Biochemist: Which surface of the target does this nanobody cover? The target is a sporulation and cell division repeat protein from Enterobacterales, or possibly one domain of it.

Target sequence: MEPPKPKVEAPPAPKPEPKPVVEEKAAPTGKAYVVQLGALKNADKVNEIVGKLRGAGYRVYTSPSTPVQGKITRILVGPDASKDKLKGSLGELKQLSGLSGVVMGYTPN

Starting nanobody: QVQLVETGGGLVQPGGSLRLSCTASGFTSYYDPMTWYRQAPGKQRELVAVINHNGRDTNYTDSVRGRFTISRDNTKNMVYLQMNSLKPEDTAVYYCNVGLTPSWGQGTQVTVSS

In silico complex, binder last:
């Protein structure tokens, strides 16, 4: 039951160099991130997903705030200061919602 | 429409403390998270702290972690930011926000200077 290993038959490609170690004062402070979980036209499904996510304690929003059947409603999770925390949530978010999300930067206007 | 009123700012010396308050009114939901942001002159508004609807999940930007504490009182529809060990780089106008609403209050000025 070993996890599947990638096909390894090509020689190892040169990897993009990882960023050099950063001493530098860490990543810019104050950035915010969200997960865009999905965009759906089914208002009842949006409300169901939002209910599950709120029940699990997630910071969830929709855009627009009231889903309208037949129109796109985007489901977002956040904001959060930690990109890694949001990335770590993607598995549970998919389990609860059925949607694969994407973490992206968020700048409040 | 959500209306947000921030209070509690002021002038303090480095190492001092302040407690900010935010009253939210209008169309707010128990399930909405609340967030503090700050904006120094010439900079973009940046996230400081966030708290989920029931107050149990919080996070902070690294520069304030361990010094600031966000909390909320859902019976009064308020959110607070306790700021300890203040530094000159904390100088900014502080804003609260509910959800990702585009509505903002006037903010409250915090100035940390010796």
């Amino acid at each position: 039951m070993e996890p599947p290993k990638p096909k390894v038959e090509a020689p190892p490609a040169p990897k993009p160099e990882p960023k050099p170690v950063v001493e530098e004062k860490a990543a810019p402070t104050g950035k915010a991130y969200v997960v865009q979980l999905g965009a759906l036209k089914n208002a009842d499904k949006v409300n169901e997903i939002v209910g599950k996510l709120r029940g699990a304690g997630y910071r969830v929003y929709t855009s627009p705030s009231t889903p309208v059947q037949g129109k796109i409603t985007r489901i977002l999770v956040g904001p959060d200061a930690s990109k890694d925390k949001l990335k770590g949530s993607l598995g549970e978010l998919k389990q609860l919602s059925g949607l694969s999300g994407v973490v992206m930067g968020y700048t409040p206007n | 429409q959500v209306q947000l009123v921030e209070t509690g700012g002021g002038l303090v010396q480095p190492g001092g403390s302040l407690r900010l308050s935010c009253t939210a009114s209008g169309f707010t939901s128990y399930y909405d998270p609340m967030t503090w942001y700050r904006q120094a002159p010439g900079k973009q508004r940046e996230l400081v702290a966030v708290i989920n609807h029931n107050g149990r999940d919080t996070n902070y930007t690294d520069s304030v972690r361990g010094r600031f504490t966000i909390s909320r009182d859902n019976t009064k529809n308020m959110v607070y930011l306790q700021m300890n060990s203040l530094k000159p780089e904390d100088t900014a106008v502080y804003y609260c926000n509910v959800g990702l609403t585009p509505s903002w209050g006037q903010g409250t000025q915090v100035t940390v200077s010796s």

Structural biologist: It covers the target's strand residues Ala32 and Tyr61, the loops bearing Gly30, Arg59, Pro79, Asp80 and Pro108, and the helical residues Arg54 and Lys85. All structures and binding outcomes here come from computation, and none from measurement. Numbering runs sequentially along each chain, without an antibody scheme. Edits are always in the binder, and each mutant is compared with the parent, the best design so far.

Biochemist: What does p.Asn52Arg/p.Thr101Ser/p.Pro102Asp do?

Structural biologist: Predicted affinity falls sharply. In the parent, CDR2 Asn52 hydrogen-bonds to the backbone of target Gly57 and rests against target Arg59, while the two CDR3 residues make no lasting contact. The mutant cannot be placed reliably. Arginine beside arginine could be repulsive, but the edits are not separated.

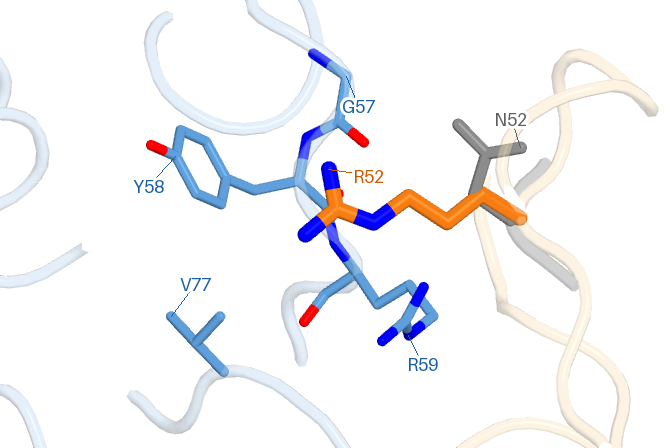
The p.Asn52Arg edit overlaid on the parent's pose, with the old side chain gray, the new one orange, and target Gly57, Tyr58, Arg59 and Val77 blue. Throughout, dashed lines are the polar contacts of just the one model drawn; the text follows the consensus of the predictions, so the two can differ.

Biochemist: And p.Tyr31Phe/p.Gly99Asn/p.Leu100Thr?

Structural biologist: This is a much poorer predicted binder, with no dependable pose. Binder Tyr31 normally lies against target Arg54, binder Gly99 grazes target Tyr61, and binder Leu100 covers the target's Tyr61, Pro79 and Tyr106. Smaller, more polar threonine may suit that nonpolar patch less well.

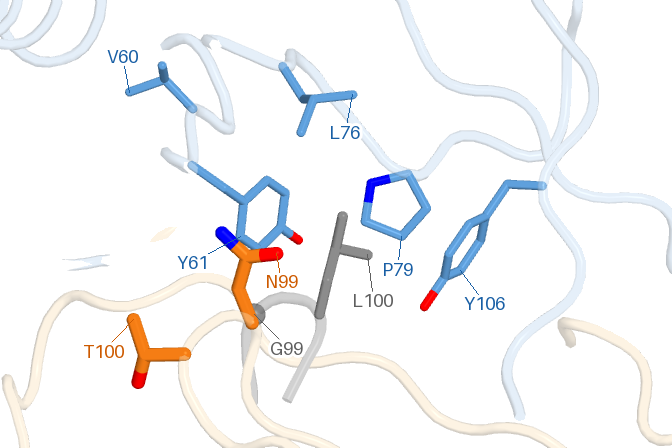
The p.Gly99Asn/p.Leu100Thr edits on the parent's pose, near target Tyr61, Pro79 and Tyr106.

Biochemist: How about p.Tyr31Leu/p.Asp57Tyr/p.Leu100Phe?

Structural biologist: Predicted affinity rises, and this becomes the parent. CDR3 Phe100 keeps leucine's partners and adds the target's Val34, Leu76 and Gly78. In CDR2, Tyr57 trades salt bridges with target Arg59 and Lys85 for packing and a hydrogen bond with target Asp80. CDR1 Leu31 gives up the packing against target Arg54. Elsewhere, binder Thr35 and the backbones of binder Met34 and Ile51 gain hydrogen bonds to target Arg59. Fuller nonpolar coverage plausibly helps, though no edit can take sole credit.

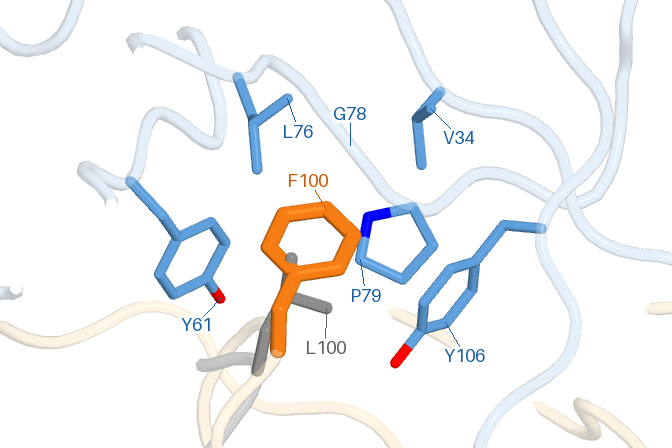
The p.Leu100Phe edit among target Val34, Tyr61, Leu76, Gly78, Pro79 and Tyr106.

Biochemist: What happens with p.Ile51Leu/p.Tyr57Leu/p.Gly99Tyr?

Structural biologist: It is predicted to destabilize the complex severely, leaving the pose uncertain. Leucine cannot supply tyrosine's hydrogen bond to target Asp80. Binder Ile51 and Gly99 make backbone hydrogen bonds to target Arg59 and Tyr61, respectively, which reshaped side chains might disturb.

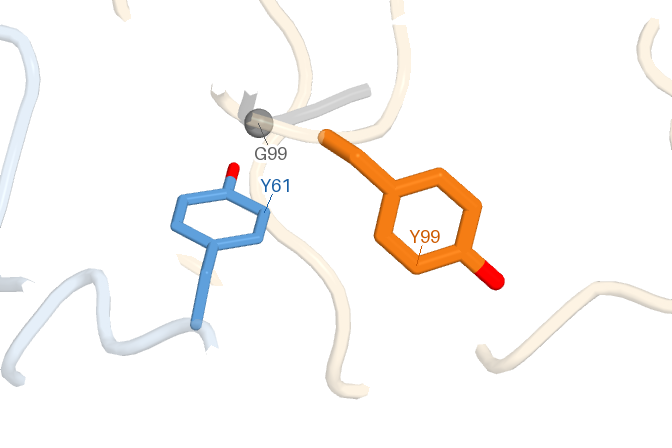
The p.Gly99Tyr edit on the parent's pose, beside target Tyr61.

Biochemist: And p.Pro33Tyr/p.Val50Tyr/p.Ile51Glu?

Structural biologist: The predicted effect is strongly negative. All three original residues contact target Arg59, and binder Pro33 also meets target Tyr61 through packing and a backbone hydrogen bond. Two large rings may crowd this area, but there is no trustworthy pose to confirm it.

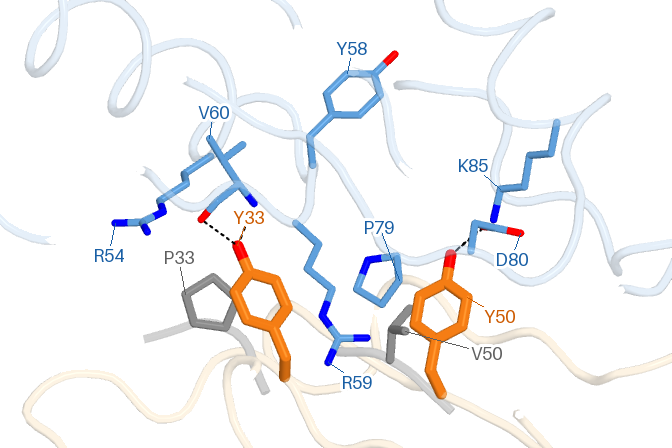
The p.Pro33Tyr/p.Val50Tyr edits with target Arg54, Arg59, Pro79 and Asp80.

Biochemist: What about p.Asn52Tyr alone?

Structural biologist: It is predicted to be highly damaging, and no reliable binding mode emerges. Asparagine's short amide reaches the backbone of target Gly57 while fitting beside target Arg59. A bulky ring probably cannot do both.

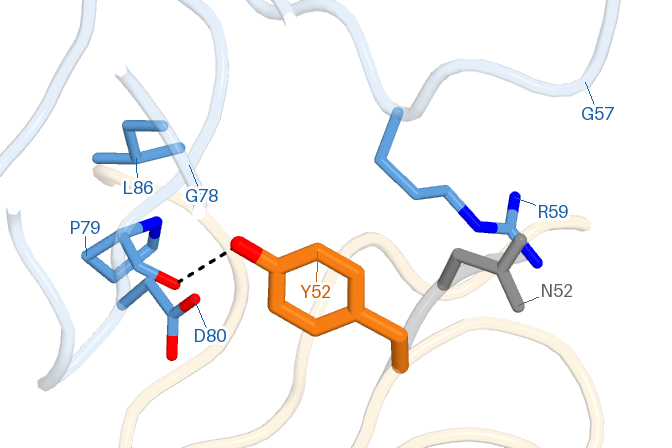
The p.Asn52Tyr edit with target Gly57, Arg59, Pro79 and Asp80.

Biochemist: How does p.Asn59Arg fare?

Structural biologist: Predicted affinity falls steeply. The parent's CDR2 Asn59 hydrogen-bonds to target Asp80. Arginine might look like a natural partner for that carboxylate, yet the mutant finds no convincing placement. Its length, or the nearby charge of target Lys85, may be responsible.

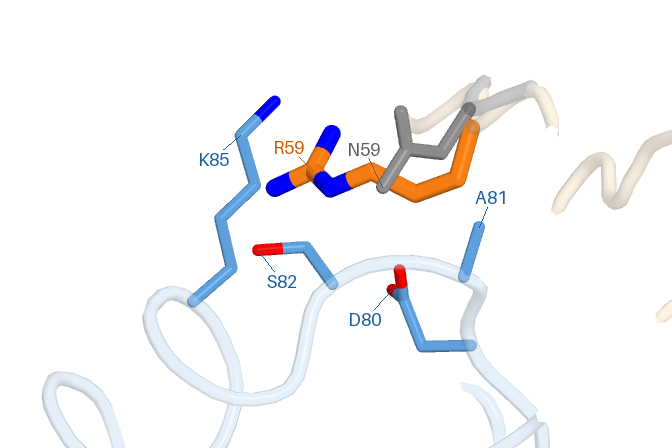
The p.Asn59Arg edit on the parent's pose, near target Asp80, Ala81, Ser82 and Lys85.

Biochemist: And p.Asn52Ser?

Structural biologist: It is a poorer predicted binder, though less drastically so than the tyrosine mutant. Serine only brushes target Gly57 and Arg59, and seems too short to keep the hydrogen bond. Binder Thr61 and Ser63 also lose their hydrogen bonds to target Thr29.

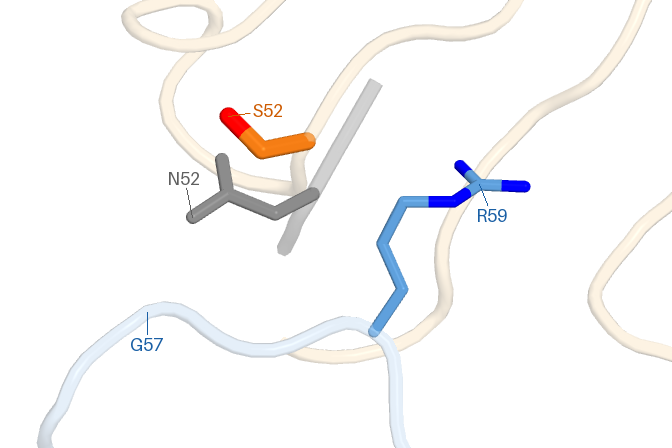
The p.Asn52Ser edit beside target Gly57 and Arg59.

Biochemist: What does p.Ile51Phe do?

Structural biologist: It is predicted to destabilize the complex greatly, and its pose is unresolved. Binder Ile51 bonds to target Arg59 through its backbone, so that contact alone doesn't explain a side-chain preference. Isoleucine may support the shape of CDR2 from within the nanobody.

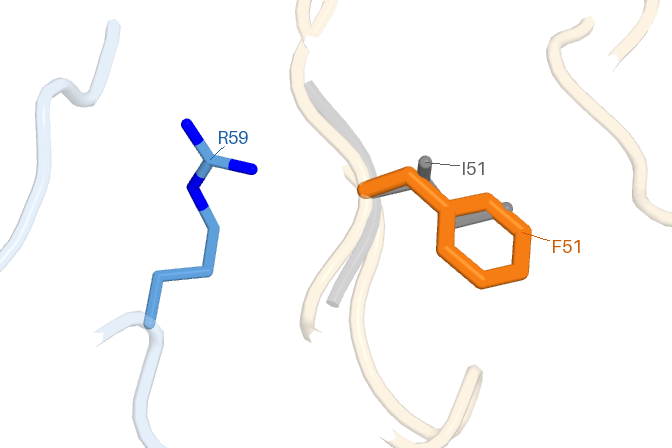
The p.Ile51Phe edit on the parent's pose, beside target Arg59.

Biochemist: How about p.Thr28Ser?

Structural biologist: The predicted effect is positive, making this the new parent. Neither residue at this CDR1 position holds a contact with the target, and the hydrogen bonds from binder Thr61 and Ser63 to target Thr29 disappear. The contacts don't explain the gain.

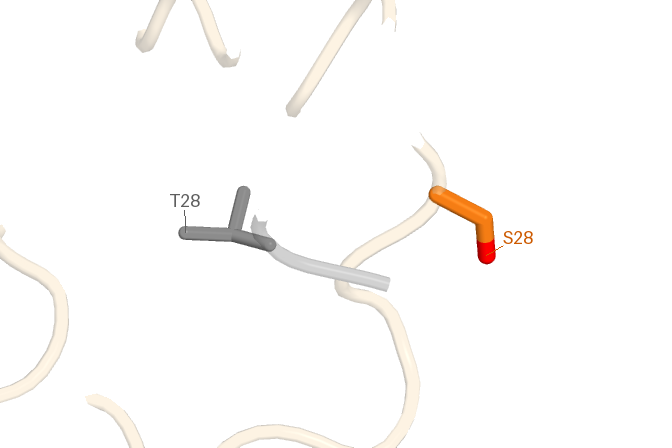
The p.Thr28Ser edit, with the earlier binder overlaid on the new pose and no target residue close enough to draw.

Biochemist: And p.Pro102Asn?

Structural biologist: It is predicted to be tolerated, with essentially no change, so the parent stays. Proline here in CDR3 has no stable target partner, and asparagine only skims target Asn109. Binder Ser63 loses its packing against target Thr29.

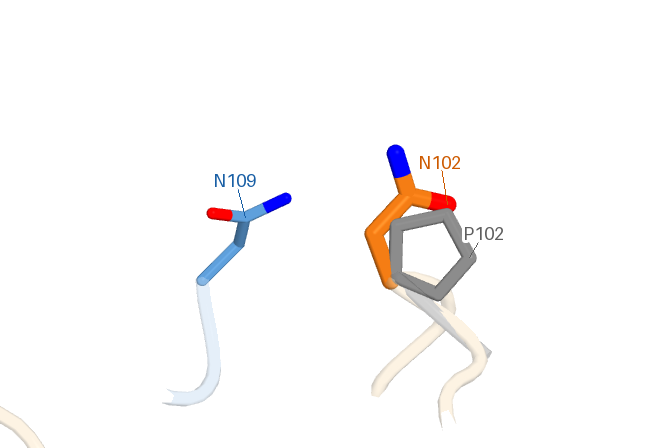
The p.Pro102Asn edit near target Asn109.

Biochemist: What about p.Pro33Ala/p.Asn52Ser/p.Phe100Leu?

Structural biologist: Predicted affinity falls a long way. Binder Ala33 retains target Arg59 but loses target Tyr61, binder Ser52 disengages, and binder Leu100 no longer reaches target Leu76. The salt bridge from binder Asp32 to target Arg54 goes too, as does binder Met34's backbone bond. The serine edit is unfavorable alone, and the other two may add to the loss.

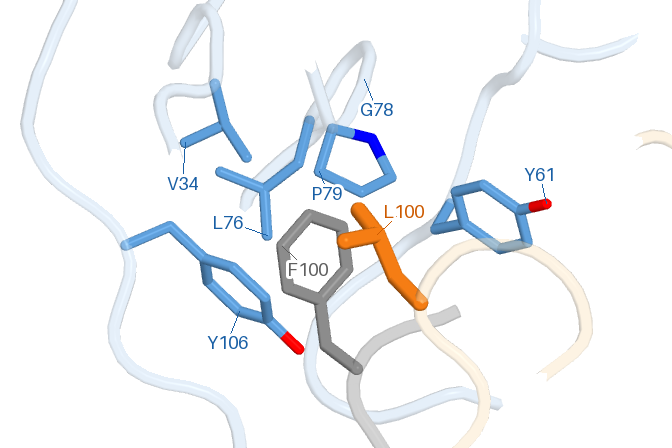
The p.Phe100Leu edit among target Val34, Tyr61, Leu76, Pro79 and Tyr106.

Biochemist: How does p.Ile51Asp fare?

Structural biologist: It is predicted to be very damaging. Without a credible pose, the fate of the backbone bond to target Arg59 is unknown. Since both a small charged residue and a large aromatic one do badly, isoleucine's shape probably matters alongside its hydrophobicity.

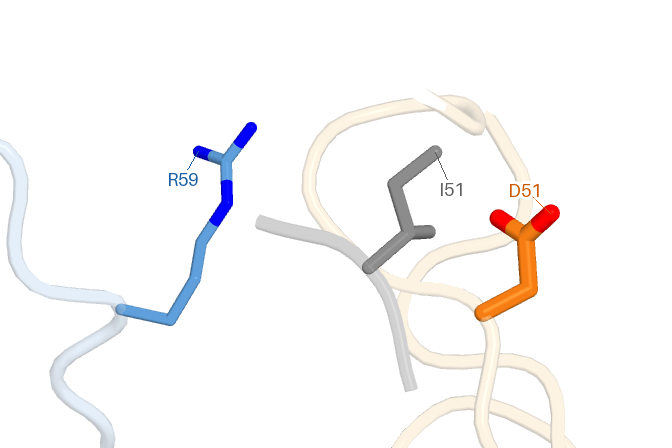
The p.Ile51Asp edit with target Arg59.

Biochemist: And p.Met34Asp/p.Val50Ala/p.Ile51Gln?

Structural biologist: That is a far poorer predicted binder, whose placement is uncertain. In the parent, binder Met34 and Ile51 make backbone bonds to target Arg59, and binder Val50 leans against it. Replacing these hydrophobic side chains may loosen the structure that receives the arginine.

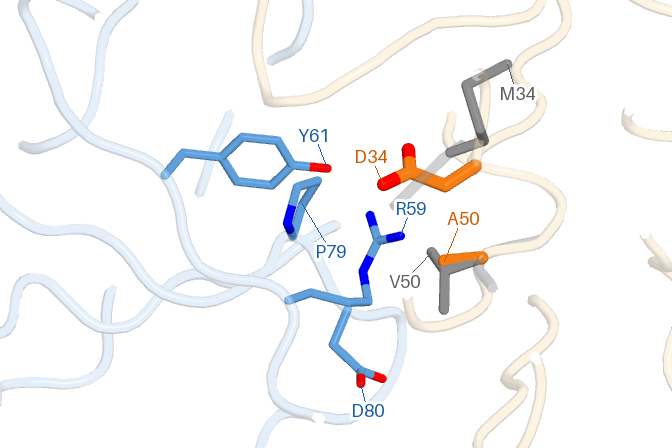
The p.Met34Asp/p.Val50Ala edits on the parent's pose, near target Arg59, Tyr61, Pro79 and Asp80.

Biochemist: What happens with p.Tyr30Ser/p.Leu31Tyr/p.Tyr57Asp?

Structural biologist: The predicted effect is large and negative. Binder Asp57 regains salt bridges with target Arg59 and Lys85 but surrenders the contacts with target Asp80. Binder Tyr31 lies against target Arg54 in place of a backbone hydrogen bond, while binder position 30 stays unengaged. Binder Pro33 also loses target Tyr61, and binder Met34 loses its backbone bond. The salt bridges apparently cannot offset those changes.

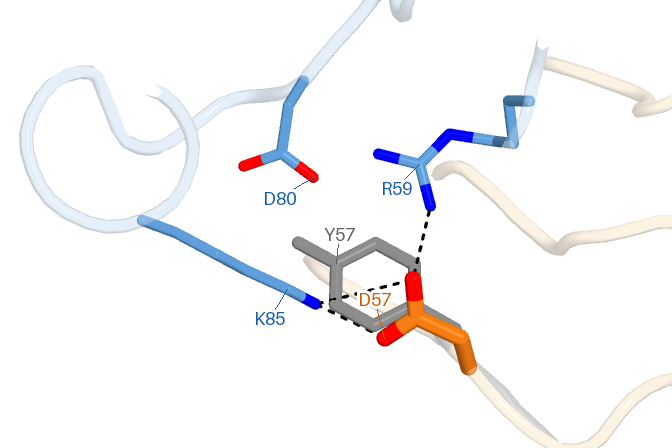
The p.Tyr57Asp edit with target Arg59, Asp80 and Lys85.

Biochemist: What does p.Pro33Gly/p.Thr101Ser/p.Pro102Asn do?

Structural biologist: It is predicted to stabilize the complex and becomes the parent. Binder Gly33 keeps the backbone bond to target Tyr61 but sheds proline's packing. Binder Ser101, like threonine, has no lasting contact, and binder Asn102 grazes target Asn109. Backbone bonds from binder Met34, Ile51 and Gly99 vanish, so the contacts don't account for the improvement. Glycine might let CDR1 relax, but its effect is not isolated.

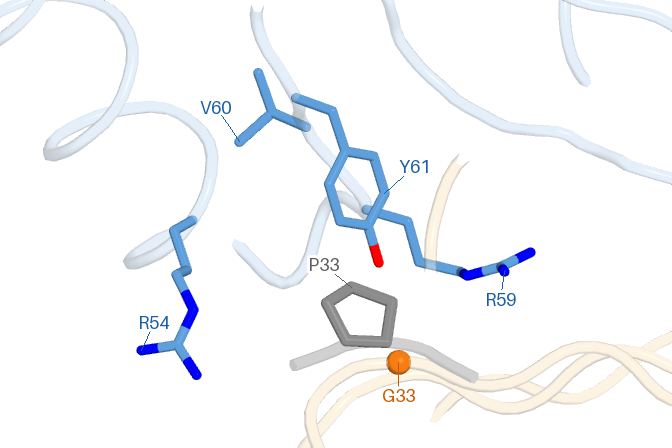
The p.Pro33Gly edit with target Arg54, Arg59, Val60 and Tyr61.

Biochemist: And p.Gly33Asp/p.Ile51Tyr/p.Phe100Tyr?

Structural biologist: Predicted affinity falls heavily, and the model settles on no clear arrangement. The edits add charge beside the backbone bond to target Tyr61, replace an isoleucine that lightly touches target Arg59, and put a hydroxyl on the ring covering the nonpolar patch. Any of them could contribute.

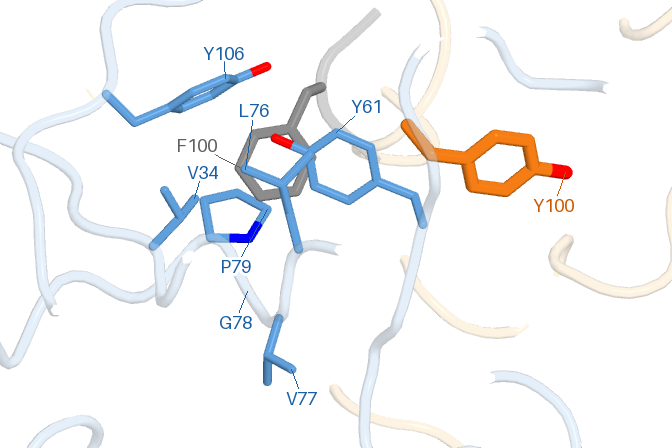
The p.Phe100Tyr edit with target Val34, Tyr61, Leu76, Pro79 and Tyr106.

Biochemist: How about p.Phe100Trp?

Structural biologist: It is predicted to be strongly damaging. Tryptophan keeps all of phenylalanine's partners and adds target Val77. However, binder Gly33 loses its bond to target Tyr61, and binder Val50 comes away from target Arg59. The larger ring may gain local contact by displacing the neighboring interface.

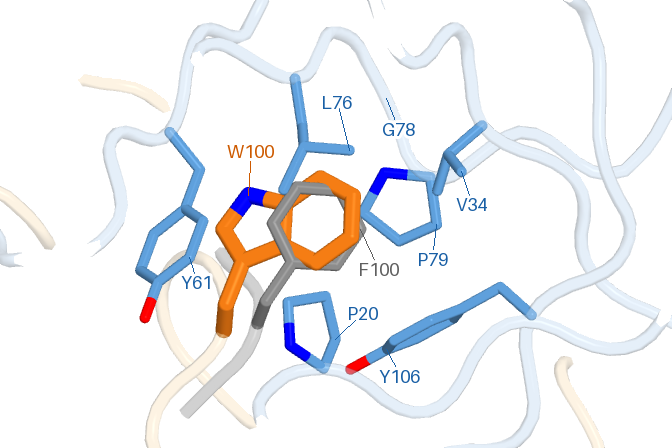
The p.Phe100Trp edit among target Val34, Tyr61, Leu76, Pro79 and Tyr106.

Biochemist: Which design comes out best overall?

Structural biologist: The one carrying p.Thr28Ser/p.Tyr31Leu/p.Pro33Gly/p.Asp57Tyr/p.Leu100Phe/p.Thr101Ser/p.Pro102Asn. It is a far better predicted binder than the starting nanobody, and its interface is modelled with confidence.

Its sequence: QVQLVETGGGLVQPGGSLRLSCTASGFSSYLDGMTWYRQAPGKQRELVAVINHNGRYTNYTDSVRGRFTISRDNTKNMVYLQMNSLKPEDTAVYYCNVGFSNSWGQGTQVTVSS

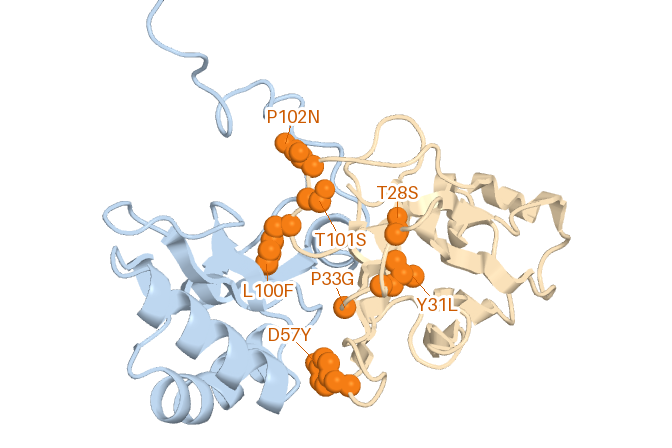
The whole final complex, with the target pale blue, the binder pale orange, and side chains that differ from the start as orange spheres.

Biochemist: So what does this target want from a binder?

Structural biologist: The predictions favor phenylalanine at binder position 100, spread over the target's Val34, Tyr61, Leu76, Gly78, Pro79 and Tyr106. In CDR2 they favor compact amides at 52 and 59, bonding to target Gly57 and Asp80, and isoleucine at 51, probably as structural support. Tyrosine at binder 57, against target Asp80 and Lys85, and glycine at binder 33, with its backbone bond to target Tyr61, also fit, although both arrive with other edits.

Around these, binder Asp32 pairs with target Arg54, binder His53 lies against target Arg54 and Gly57, and binder Thr35 and Val50 hold target Arg59. Framework Leu47 bonds to the backbone of target Gly30 and covers target Ala32 and Pro79, while framework Tyr37, Arg45 and Trp104 meet target Pro108. No edit probes those framework contacts.

The predictions argue against tryptophan at binder 100, larger or smaller replacements at 52, arginine at 59, and aromatic or acidic residues at 51. They also favor judging the whole interface, since an extra salt bridge or a broader ring can come with lost contacts elsewhere.